A nanobody interface with a bacterial DUF5679 domain-containing protein

A tryptophan in a helix marks the site considered here on the target, a bacterial DUF5679 domain-containing protein. The site also takes in other helical residues, a proline-rich loop and a strand with accessible backbone. The binder is a nanobody, numbered sequentially along its chain rather than by an antibody scheme. All structures and binding outcomes described here are computed, not measured.

Target sequence: MPIQPDNPFTPQAAKRWIKIPQWAQEKILANVFCGKCLGSVPIILEKAEMRDRDLILMGTCNNCGKKICRVVEPE

Starting nanobody: QVQLQESGGGLVQPGGSLRLSCAASGDTSSILIMGWYRQSPGKQRELVATIYSSGYTQHVYSVKGRFTISRENAKNAWYLQMNSLKPEDTGVYYCHALFKDGTASWGQGTQVTVSS

Predicted complex (target, then binder):
Amino acid sequence: MPIQPDNPFTPQAAKRWIKIPQWAQEKILANVFCGKCLGSVPIILEKAEMRDRDLILMGTCNNCGKKICRVVEPE
Amino acid sequence: QVQLQESGGGLVQPGGSLRLSCAASGDTSSILIMGWYRQSPGKQRELVATIYSSGYTQHVYSVKGRFTISRENAKNAWYLQMNSLKPEDTGVYYCHALFKDGTASWGQGTQVTVSS
């Protein structure tokens, strides 16, 4: 029997993400700091999880492929 | 409960093209994010491309310019157009749906083999 792989997004992170308006979601994804590009870049989102009350978005830089992340703090 | 079924895989020569389809059955109005993932032998399943409910799309660096994720709302179907295929693209491709309630579904997978 095949084992289902782990979800890339935890249920808690998904529930937090859905509460963010779509226009804000797009701005968040488009504006992540990349240390290699030394500027704000779009993130290719690969995983999302909660760290305490913070939503942690993890993925790679759209421009160079470096692993990057963004912390989304509660309002 | 939404069920996902991939199709369109096969054996193709390097430089060739394939179009993968993901058909969803059931109530798809709750889908928040759809993605394509792949798993090569001996490796972990990895993201390839994502499409959000807003229509915003993302492609991982290694496939950018070669693969395109898309959606056909009238058919409850999502696609991955794969061009300029390379041997390293070989693997099982899965579609994945993340729902608004935080649950998710995976398809069963379709094999893509790129070999001369």
């Amino acid at each position: 029997m095949p084992i289902q792989p782990d979800n890339p997004f935890t249920p808690q992170a998904a529930k937090r993400w859905i509460k963010i308006p779509q226009w804000a979601q797009e701005k968040i994804l488009a504006n992540v700091f990349c240390g290699k590009c030394l500027g704000s870049v779009p993130i290719i989102l690969e995983k999302a999880e909660m760290r305490d009350r913070d939503l942690i978005l993890m993925g790679t830089c759209n421009n160079c492929g470096k692993k990057i992340c963004r912390v989304v703090e509660p309002e | 409960q939404v069920q996902l079924q991939e199709s369109g895989g096969g054996l193709v020569q390097p430089g060739g093209s394939l179009r993968l389809s993901c058909a969803a059955s059931g109530d798809t109005s709750s889908i928040l994010i759809m993605g394509w993932y792949r798993q090569s032998p001996g490796k972990q399943r990895e993201l390839v491309a994502t499409i959000y409910s807003s229509g915003y799309t993302q492609h991982v660096y290694s496939v950018k310019g070669r693969f395109t994720i898309s959606r056909e709302n009238a058919k409850n179907a999502w696609y991955l157009q794969m061009n300029s295929l390379k041997p390293e693209d070989t693997g099982v491709y899965y579609c994945h749906a993340l729902f608004k309630d935080g649950t998710a579904s995976w398809g069963q997978g379709t094999q893509v083999t790129v070999s001369s």

The starting nanobody serves as the running best until a design improves on it. The first design puts valine in place of Ser54 and glutamine in place of Tyr56, in the binder's CDR2. The serine contacts target Gln22 and hydrogen-bonds to Glu26, while the tyrosine rests on target Glu26 and Leu29. When the pair is modeled, the complex is greatly destabilized. No reliable pose emerges, but valine lacks the hydroxyl for that bond and glutamine offers less packing surface.

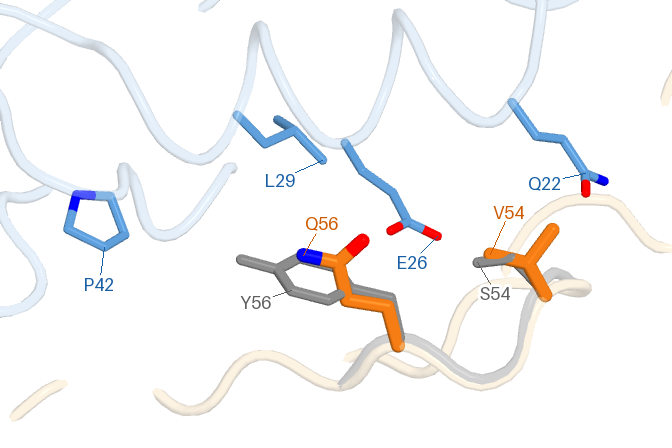
Valine in place of Ser54 and glutamine in place of Tyr56, overlaid on the earlier pose, with old side chains gray, new ones orange and target Gln22, Glu26 and Leu29 blue. Here and below, any dashes link polar atoms that lie close in one sampled model; the description keeps to bonds found in a majority of the models.

Isoleucine in place of Thr50, which grazes target Leu45, comes with phenylalanine in place of Tyr56, the partner of target Glu26 and Leu29. The predicted consequence is much weaker binding. The pose is uncertain, and either the missing hydroxyls or the added bulk at position 50 could be responsible.

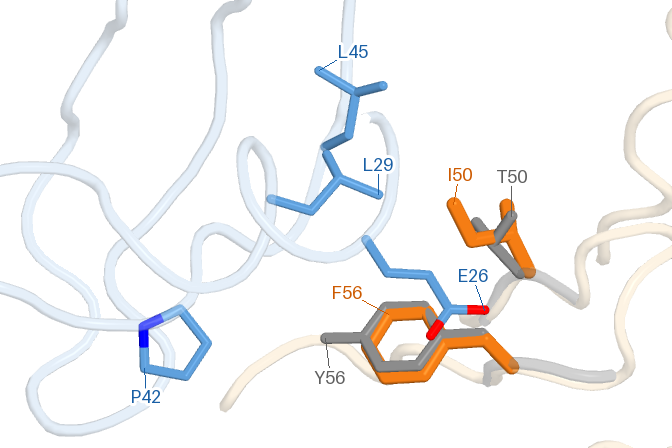
Isoleucine in place of Thr50 and phenylalanine in place of Tyr56, overlaid near target Glu26, Leu29 and Leu45.

Leucine in place of Tyr52 and tyrosine in place of Lys100 alter CDR2 and CDR3 residues that lie against target Leu29 and Ile18, respectively. The modeled interaction suffers. Without a dependable pose, one possibility is that leucine covers target Leu29 less well than a flat ring does.

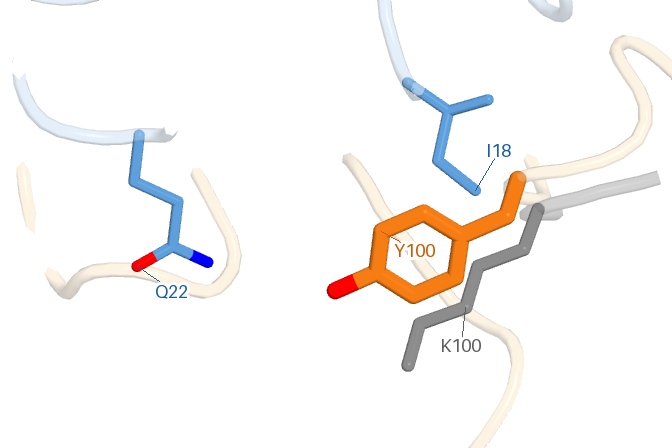
Tyrosine in place of Lys100, overlaid near target Ile18 and Gln22.

Isoleucine in place of Tyr52 removes the ring from target Leu29, and glycine in place of Ser53 removes a hydroxyl bonded to target Gln22. Together they likely disfavor complex formation. The binder's placement is unresolved, though glycine may also loosen CDR2.

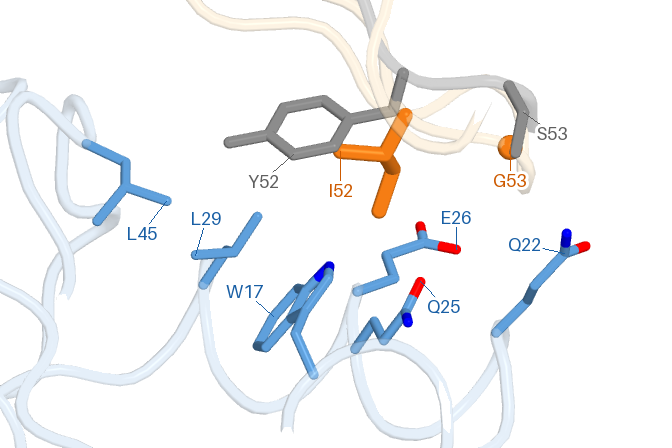
Isoleucine in place of Tyr52 and glycine in place of Ser53, with target Trp17, Gln22 and Leu29.

Phenylalanine in place of Gln58 accompanies tyrosine in place of Gly102. The glutamine lies on target Ile44 and hydrogen-bonds to the strand backbone at Ile43 and Leu45; the glycine skims target Pro11 and Ala14. Predicted affinity goes down sharply. No clear pose results, but phenylalanine cannot reproduce the amide's bonds, and tyrosine may crowd CDR3.

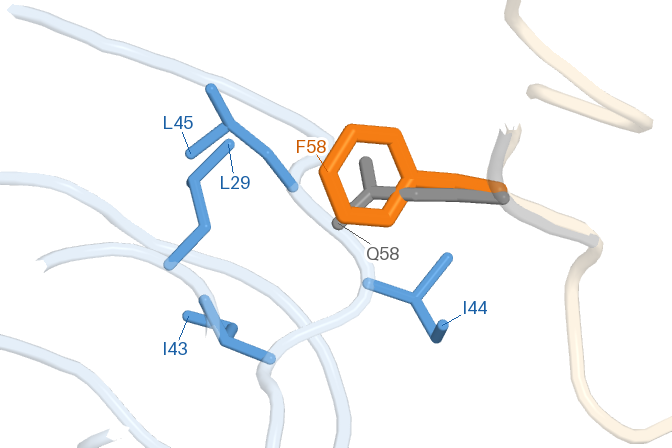
Phenylalanine in place of Gln58, overlaid near target Ile43, Ile44 and Leu45.

Isoleucine in place of Tyr52, beside target Leu29, is now paired with asparagine in place of Ser54, which bonds to target Glu26. Should the binder carry both, its affinity is expected to fall. The geometry is uncertain, although loss of the ring is again a plausible cause.

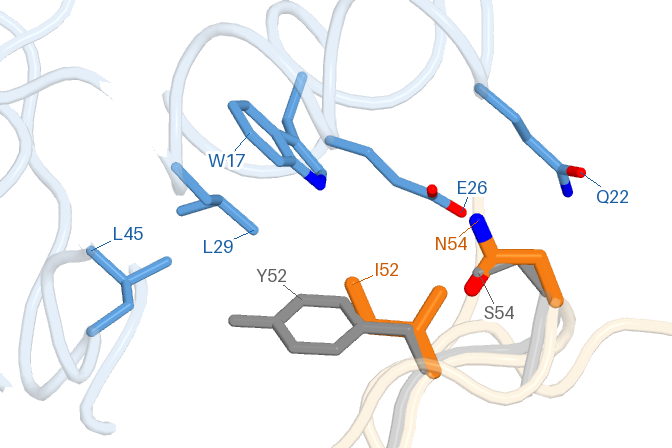
Isoleucine in place of Tyr52 and asparagine in place of Ser54, overlaid near target Gln22, Glu26 and Leu29.

Tyrosine in place of Leu32 enlarges the CDR1 residue resting on target Trp17 and Ile18, while glutamine in place of Ser54 lengthens the partner of target Gln22 and Glu26. When these are modeled, the complex is strongly destabilized. No trustworthy pose is found; either larger side chain might crowd the helical surface.

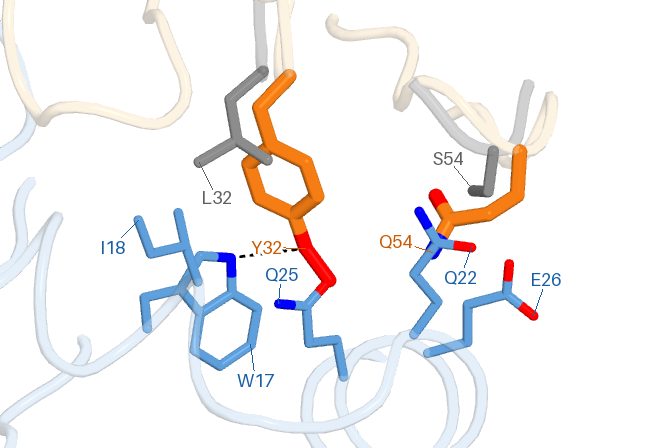
Tyrosine in place of Leu32 and glutamine in place of Ser54, with target Trp17, Ile18 and Glu26.

Another design combines valine in place of Leu32, arginine in place of Tyr52 and asparagine in place of Asp101. The leucine and tyrosine cover target Trp17, Ile18 and Leu29, and the aspartate just reaches target Lys15. The computed consequence is weakened binding. The pose is doubtful, but a charged arginine may be a poor neighbor for the target's leucine.

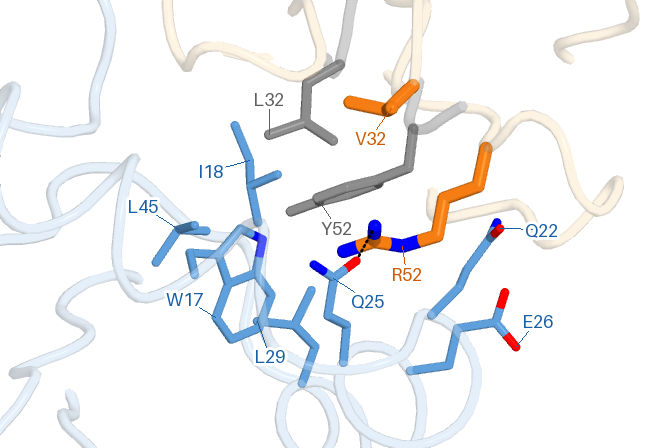
Valine in place of Leu32 and arginine in place of Tyr52, with target Trp17, Ile18 and Leu29.

Tyrosine in place of Ser53 and glutamine in place of Tyr56 change the residues that bond to target Gln22 and cover target Glu26 and Leu29. The predicted interaction suffers. No settled pose shows why, though the ring at position 56 may be missed.

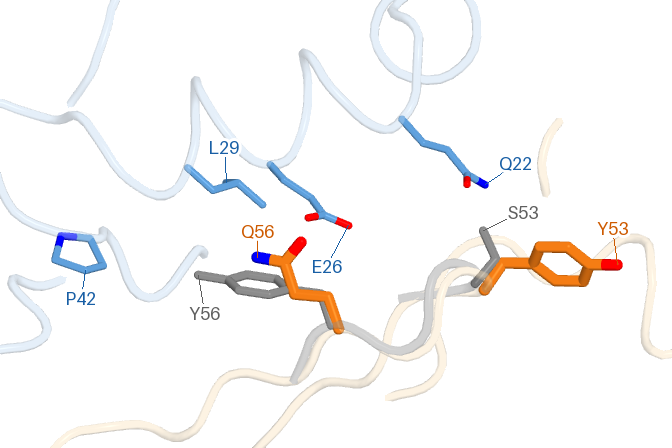
Tyrosine in place of Ser53 and glutamine in place of Tyr56, overlaid near target Gln22, Glu26 and Leu29.

Aspartate in place of Ser54, isoleucine in place of Leu98 and methionine in place of Lys100 alter partners of target Glu26, Phe9 and Ile18, respectively. The combination likely disfavors complex formation by a wide margin. The arrangement is unresolved, but repulsion between the new aspartate and target Glu26 is a reasonable inference.

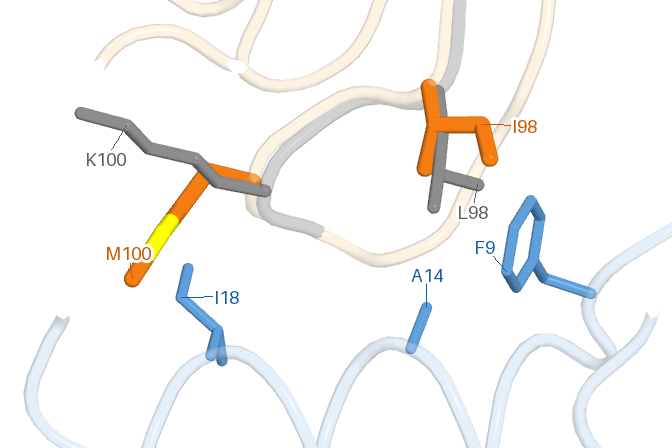
Isoleucine in place of Leu98 and methionine in place of Lys100, overlaid near target Phe9, Ala14 and Ile18.

Histidine in place of Leu32, which sits on target Trp17 and Ile18, comes with leucine in place of Ser53, which bonds to target Gln22. Predicted affinity goes up markedly, and this becomes the running best. His32 keeps the contact with target Ile18 and adds a hydrogen bond to target Gln25. Leu53 lies against target Gln22, which now bonds to the backbone of binder Ser54, while binder Lys100 loses its packing on target Ile18. Histidine may suit this partly polar patch by both packing and bonding, although neither mutation is tested alone.

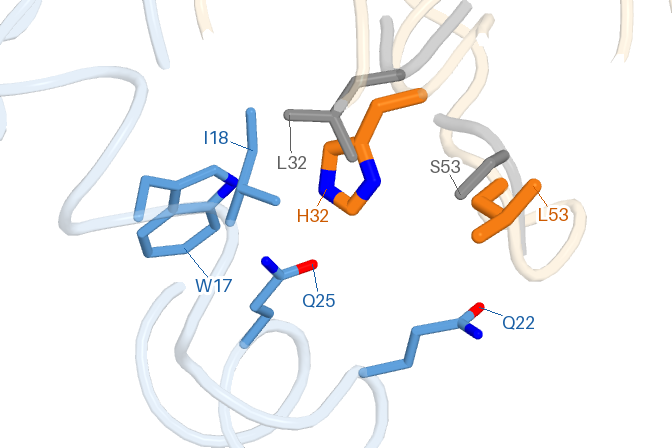
Histidine in place of Leu32 and leucine in place of Ser53, with target Trp17, Ile18, Gln22 and Gln25.

On this background, asparagine in place of Ser54 joins tyrosine in place of Asp101. The serine bonds to target Gln22 and Glu26, and the aspartate brushes target Lys15. When the pair is modeled, the complex is greatly destabilized. Asn54 keeps the backbone bond to target Gln22 and packs there, but makes no bond to Glu26; Tyr101 stays peripheral. Binder Lys64 also loses its bond to the backbone of target Asn62. These lost bonds may account for the decline.

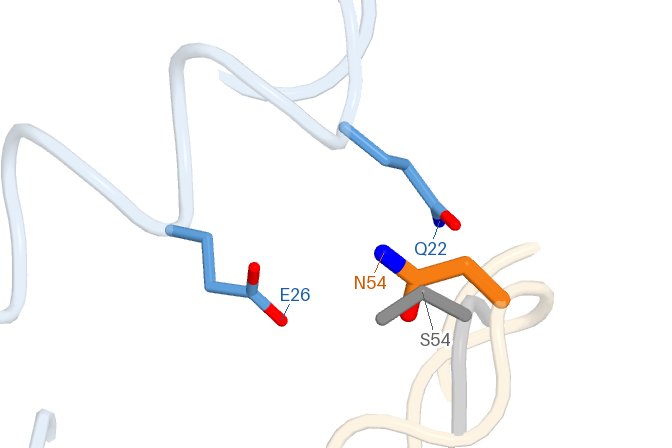
Asparagine in place of Ser54, with target Gln22 and Glu26.

Methionine in place of Tyr52, on target Leu29, is combined with serine in place of Ala104, which scarcely meets target Asn7. The computed interaction suffers. Met52 only skims its target neighbors, Ser104 adds no firm contact, and binder Leu53 and Leu98 lose their packing on target Gln22 and Ala14. A rigid ring may seat this region better than a flexible chain.

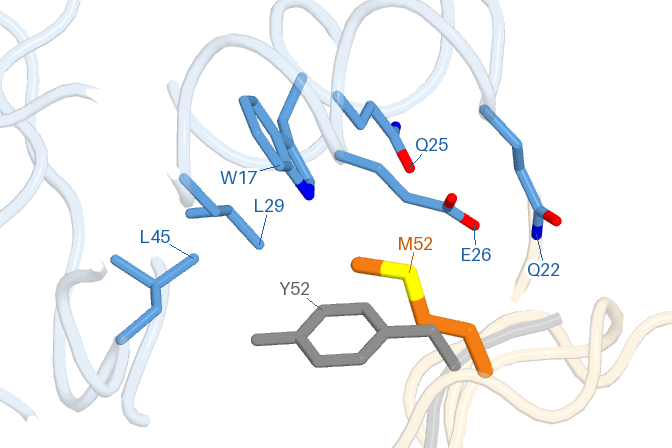
Methionine in place of Tyr52, with target Trp17, Gln22, Gln25, Glu26 and Leu29.

Threonine in place of Ser54 adds a methyl group to the residue bonded to target Gln22 and Glu26, and phenylalanine in place of His59 changes one that grazes target Ile44. These mutations likely disfavor complex formation. Thr54 retains both bonds and Phe59 remains marginal, so the contacts do not explain the result.

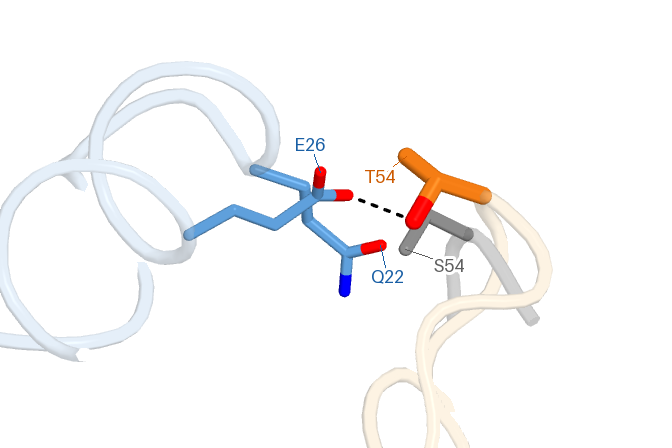
Threonine in place of Ser54, with target Gln22 and Glu26.

Glutamate in place of Tyr52, phenylalanine in place of Leu53 and valine in place of Ser54 rewrite the CDR2 stretch touching target Leu29, Gln22 and Glu26. Predicted affinity goes down steeply. No credible pose is obtained, but exchanging a ring for an acid near target Glu26, while removing the serine hydroxyl, is plausibly costly.

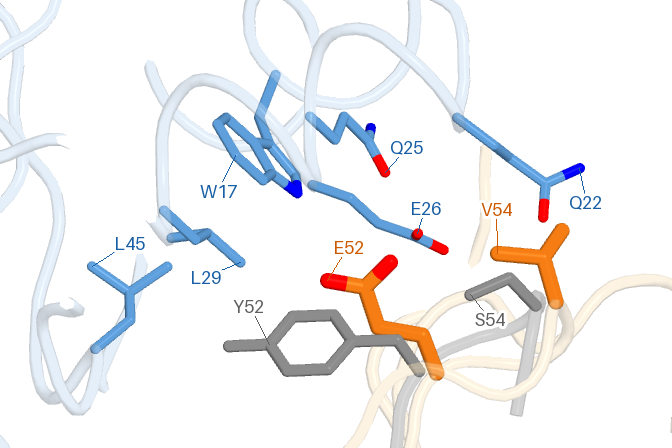
Glutamate in place of Tyr52 and valine in place of Ser54, overlaid near target Gln22, Glu26 and Leu29.

The next design has threonine in place of both His32 and Tyr52, and tyrosine in place of Lys100. The old rings engage target Ile18, Gln25 and Leu29, whereas the lysine only brushes Ile18. Should the binder carry all three, its affinity is predicted to fall substantially. The pose is unreliable; threonine may be too short to replace either ring.

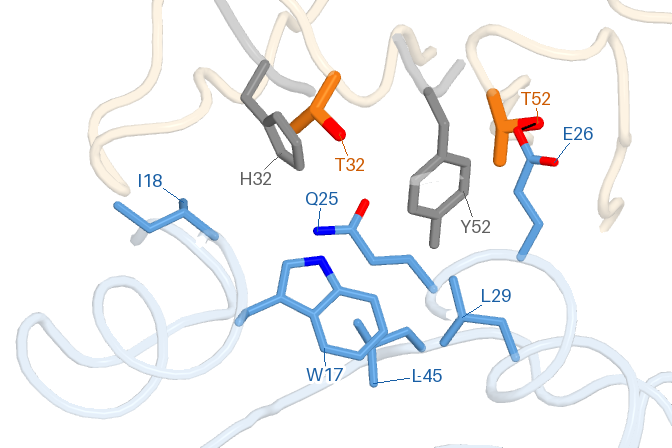
Threonine in place of His32 and of Tyr52, with target Trp17, Ile18, Gln25 and Leu29.

Isoleucine in place of Thr28, a CDR1 residue without lasting target contact, accompanies serine in place of Gly102, which lightly touches target Pro11, Ala14, Lys15 and Ile18. When both are modeled, the complex is stabilized, and they join the running best. Ser102 settles against target Ala14 and Lys15, and binder Ala104 against target Asn7, although target Gln22 loses its packing with binder Leu53 and its bond to the Ser54 backbone. Serine may fill a small gap beside the helix. Ile28 makes no steady contact, but an indirect contribution cannot be excluded.

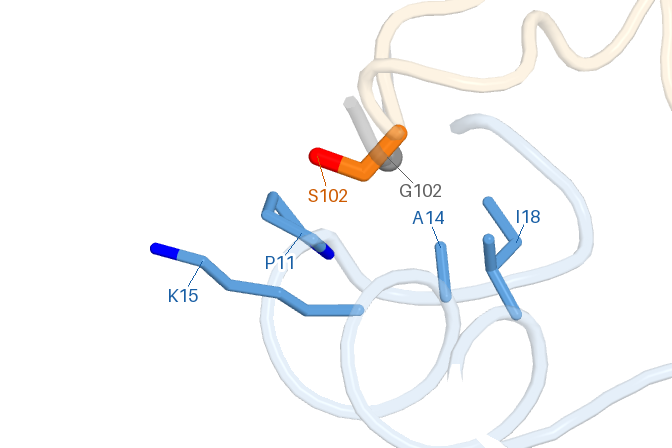
Serine in place of Gly102, with target Pro11, Ala14, Lys15 and Ile18.

Phenylalanine in place of Tyr52 comes with serine in place of Leu53 and phenylalanine in place of Lys100. The tyrosine rests on target Leu29, while the other two now only graze target Gln22 and Ile18. The predicted interaction benefits, and all three are carried forward. Phe52 still covers target Leu29, suggesting that the hydroxyl is dispensable. Ser53 has no persistent contact and Phe100 remains marginal, while binder His32 gives up packing on target Ile18 and gains a hydrogen bond to Trp17. The contacts do not show which mutation brings the gain.

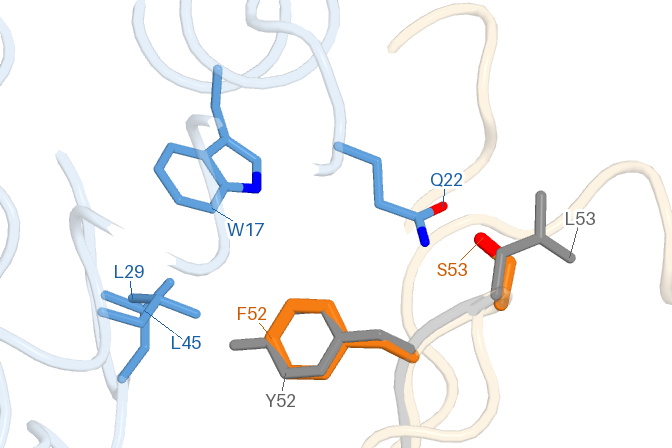
Phenylalanine in place of Tyr52 and serine in place of Leu53, with target Trp17, Gln22 and Leu29.

Alanine in place of Ser54, methionine in place of Gln58 and asparagine in place of Ser102 alter contacts with target Gln22, the strand from Ile43 to Leu45, and Ala14 and Lys15, respectively. Together they likely disfavor complex formation severely. No dependable pose emerges, but methionine's inability to replace the amide's bonds to the strand is a plausible cause.

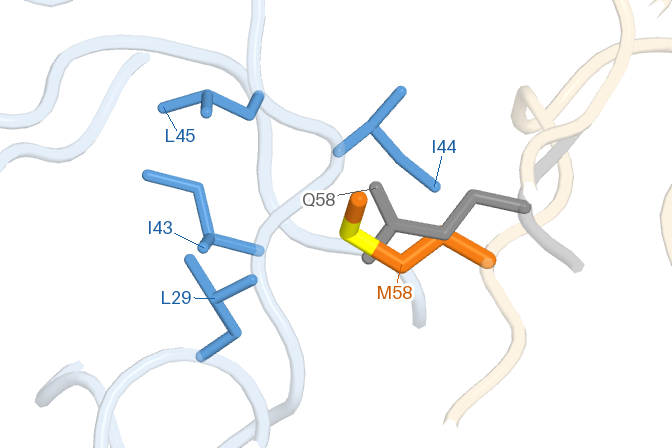
Methionine in place of Gln58, with target Ile43, Ile44 and Leu45.

The overall best design carries Ile28, His32, Phe52, Phe100 and Ser102, with position 53 restored to serine. It is predicted to bind far better than the starting nanobody, and its interface is modeled with confidence.

Final nanobody: QVQLQESGGGLVQPGGSLRLSCAASGDISSIHIMGWYRQSPGKQRELVATIFSSGYTQHVYSVKGRFTISRENAKNAWYLQMNSLKPEDTGVYYCHALFFDSTASWGQGTQVTVSS

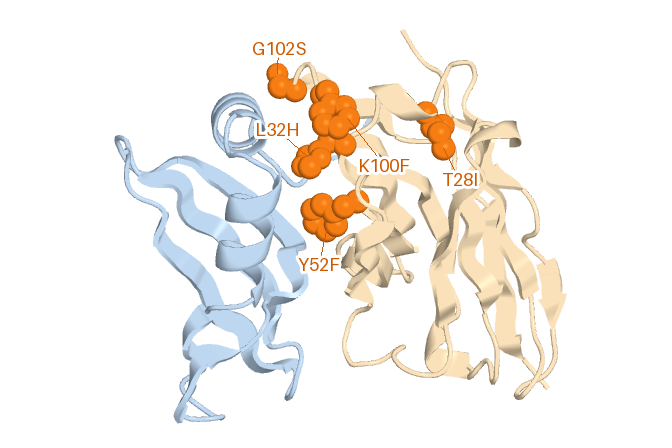
The whole final complex, with the target pale blue, the binder pale orange and side chains that differ from the start as orange spheres.

Against the target's helices, the predictions favor a binder with histidine at 32, able to hydrogen-bond to target Trp17 or Gln25, and an aromatic ring at 52 over target Leu29. They favor small serines at 54, beside target Gln22 and Glu26, and at 102, against target Ala14 and Lys15. At the strand, they favor glutamine at 58, whose amide bonds to the backbone of target Ile43 and Leu45.

Unchanged residues carry much of the remaining modeled interface. Binder Tyr37, Arg45, His96, Leu98, Ala104 and Trp106 meet the target loop from Gln4 to Phe9, largely through packing. Binder Leu47 rests on target Glu46, and binder Tyr61 and Lys64 hold target Asn62 through Gly65.

The predictions argue against nonaromatic residues at binder position 52, replacement of Ser54 or Tyr56, hydrophobic residues at 58 and side chains larger than serine at 102. Because every design changes several residues at once, each preference remains an inference from combinations.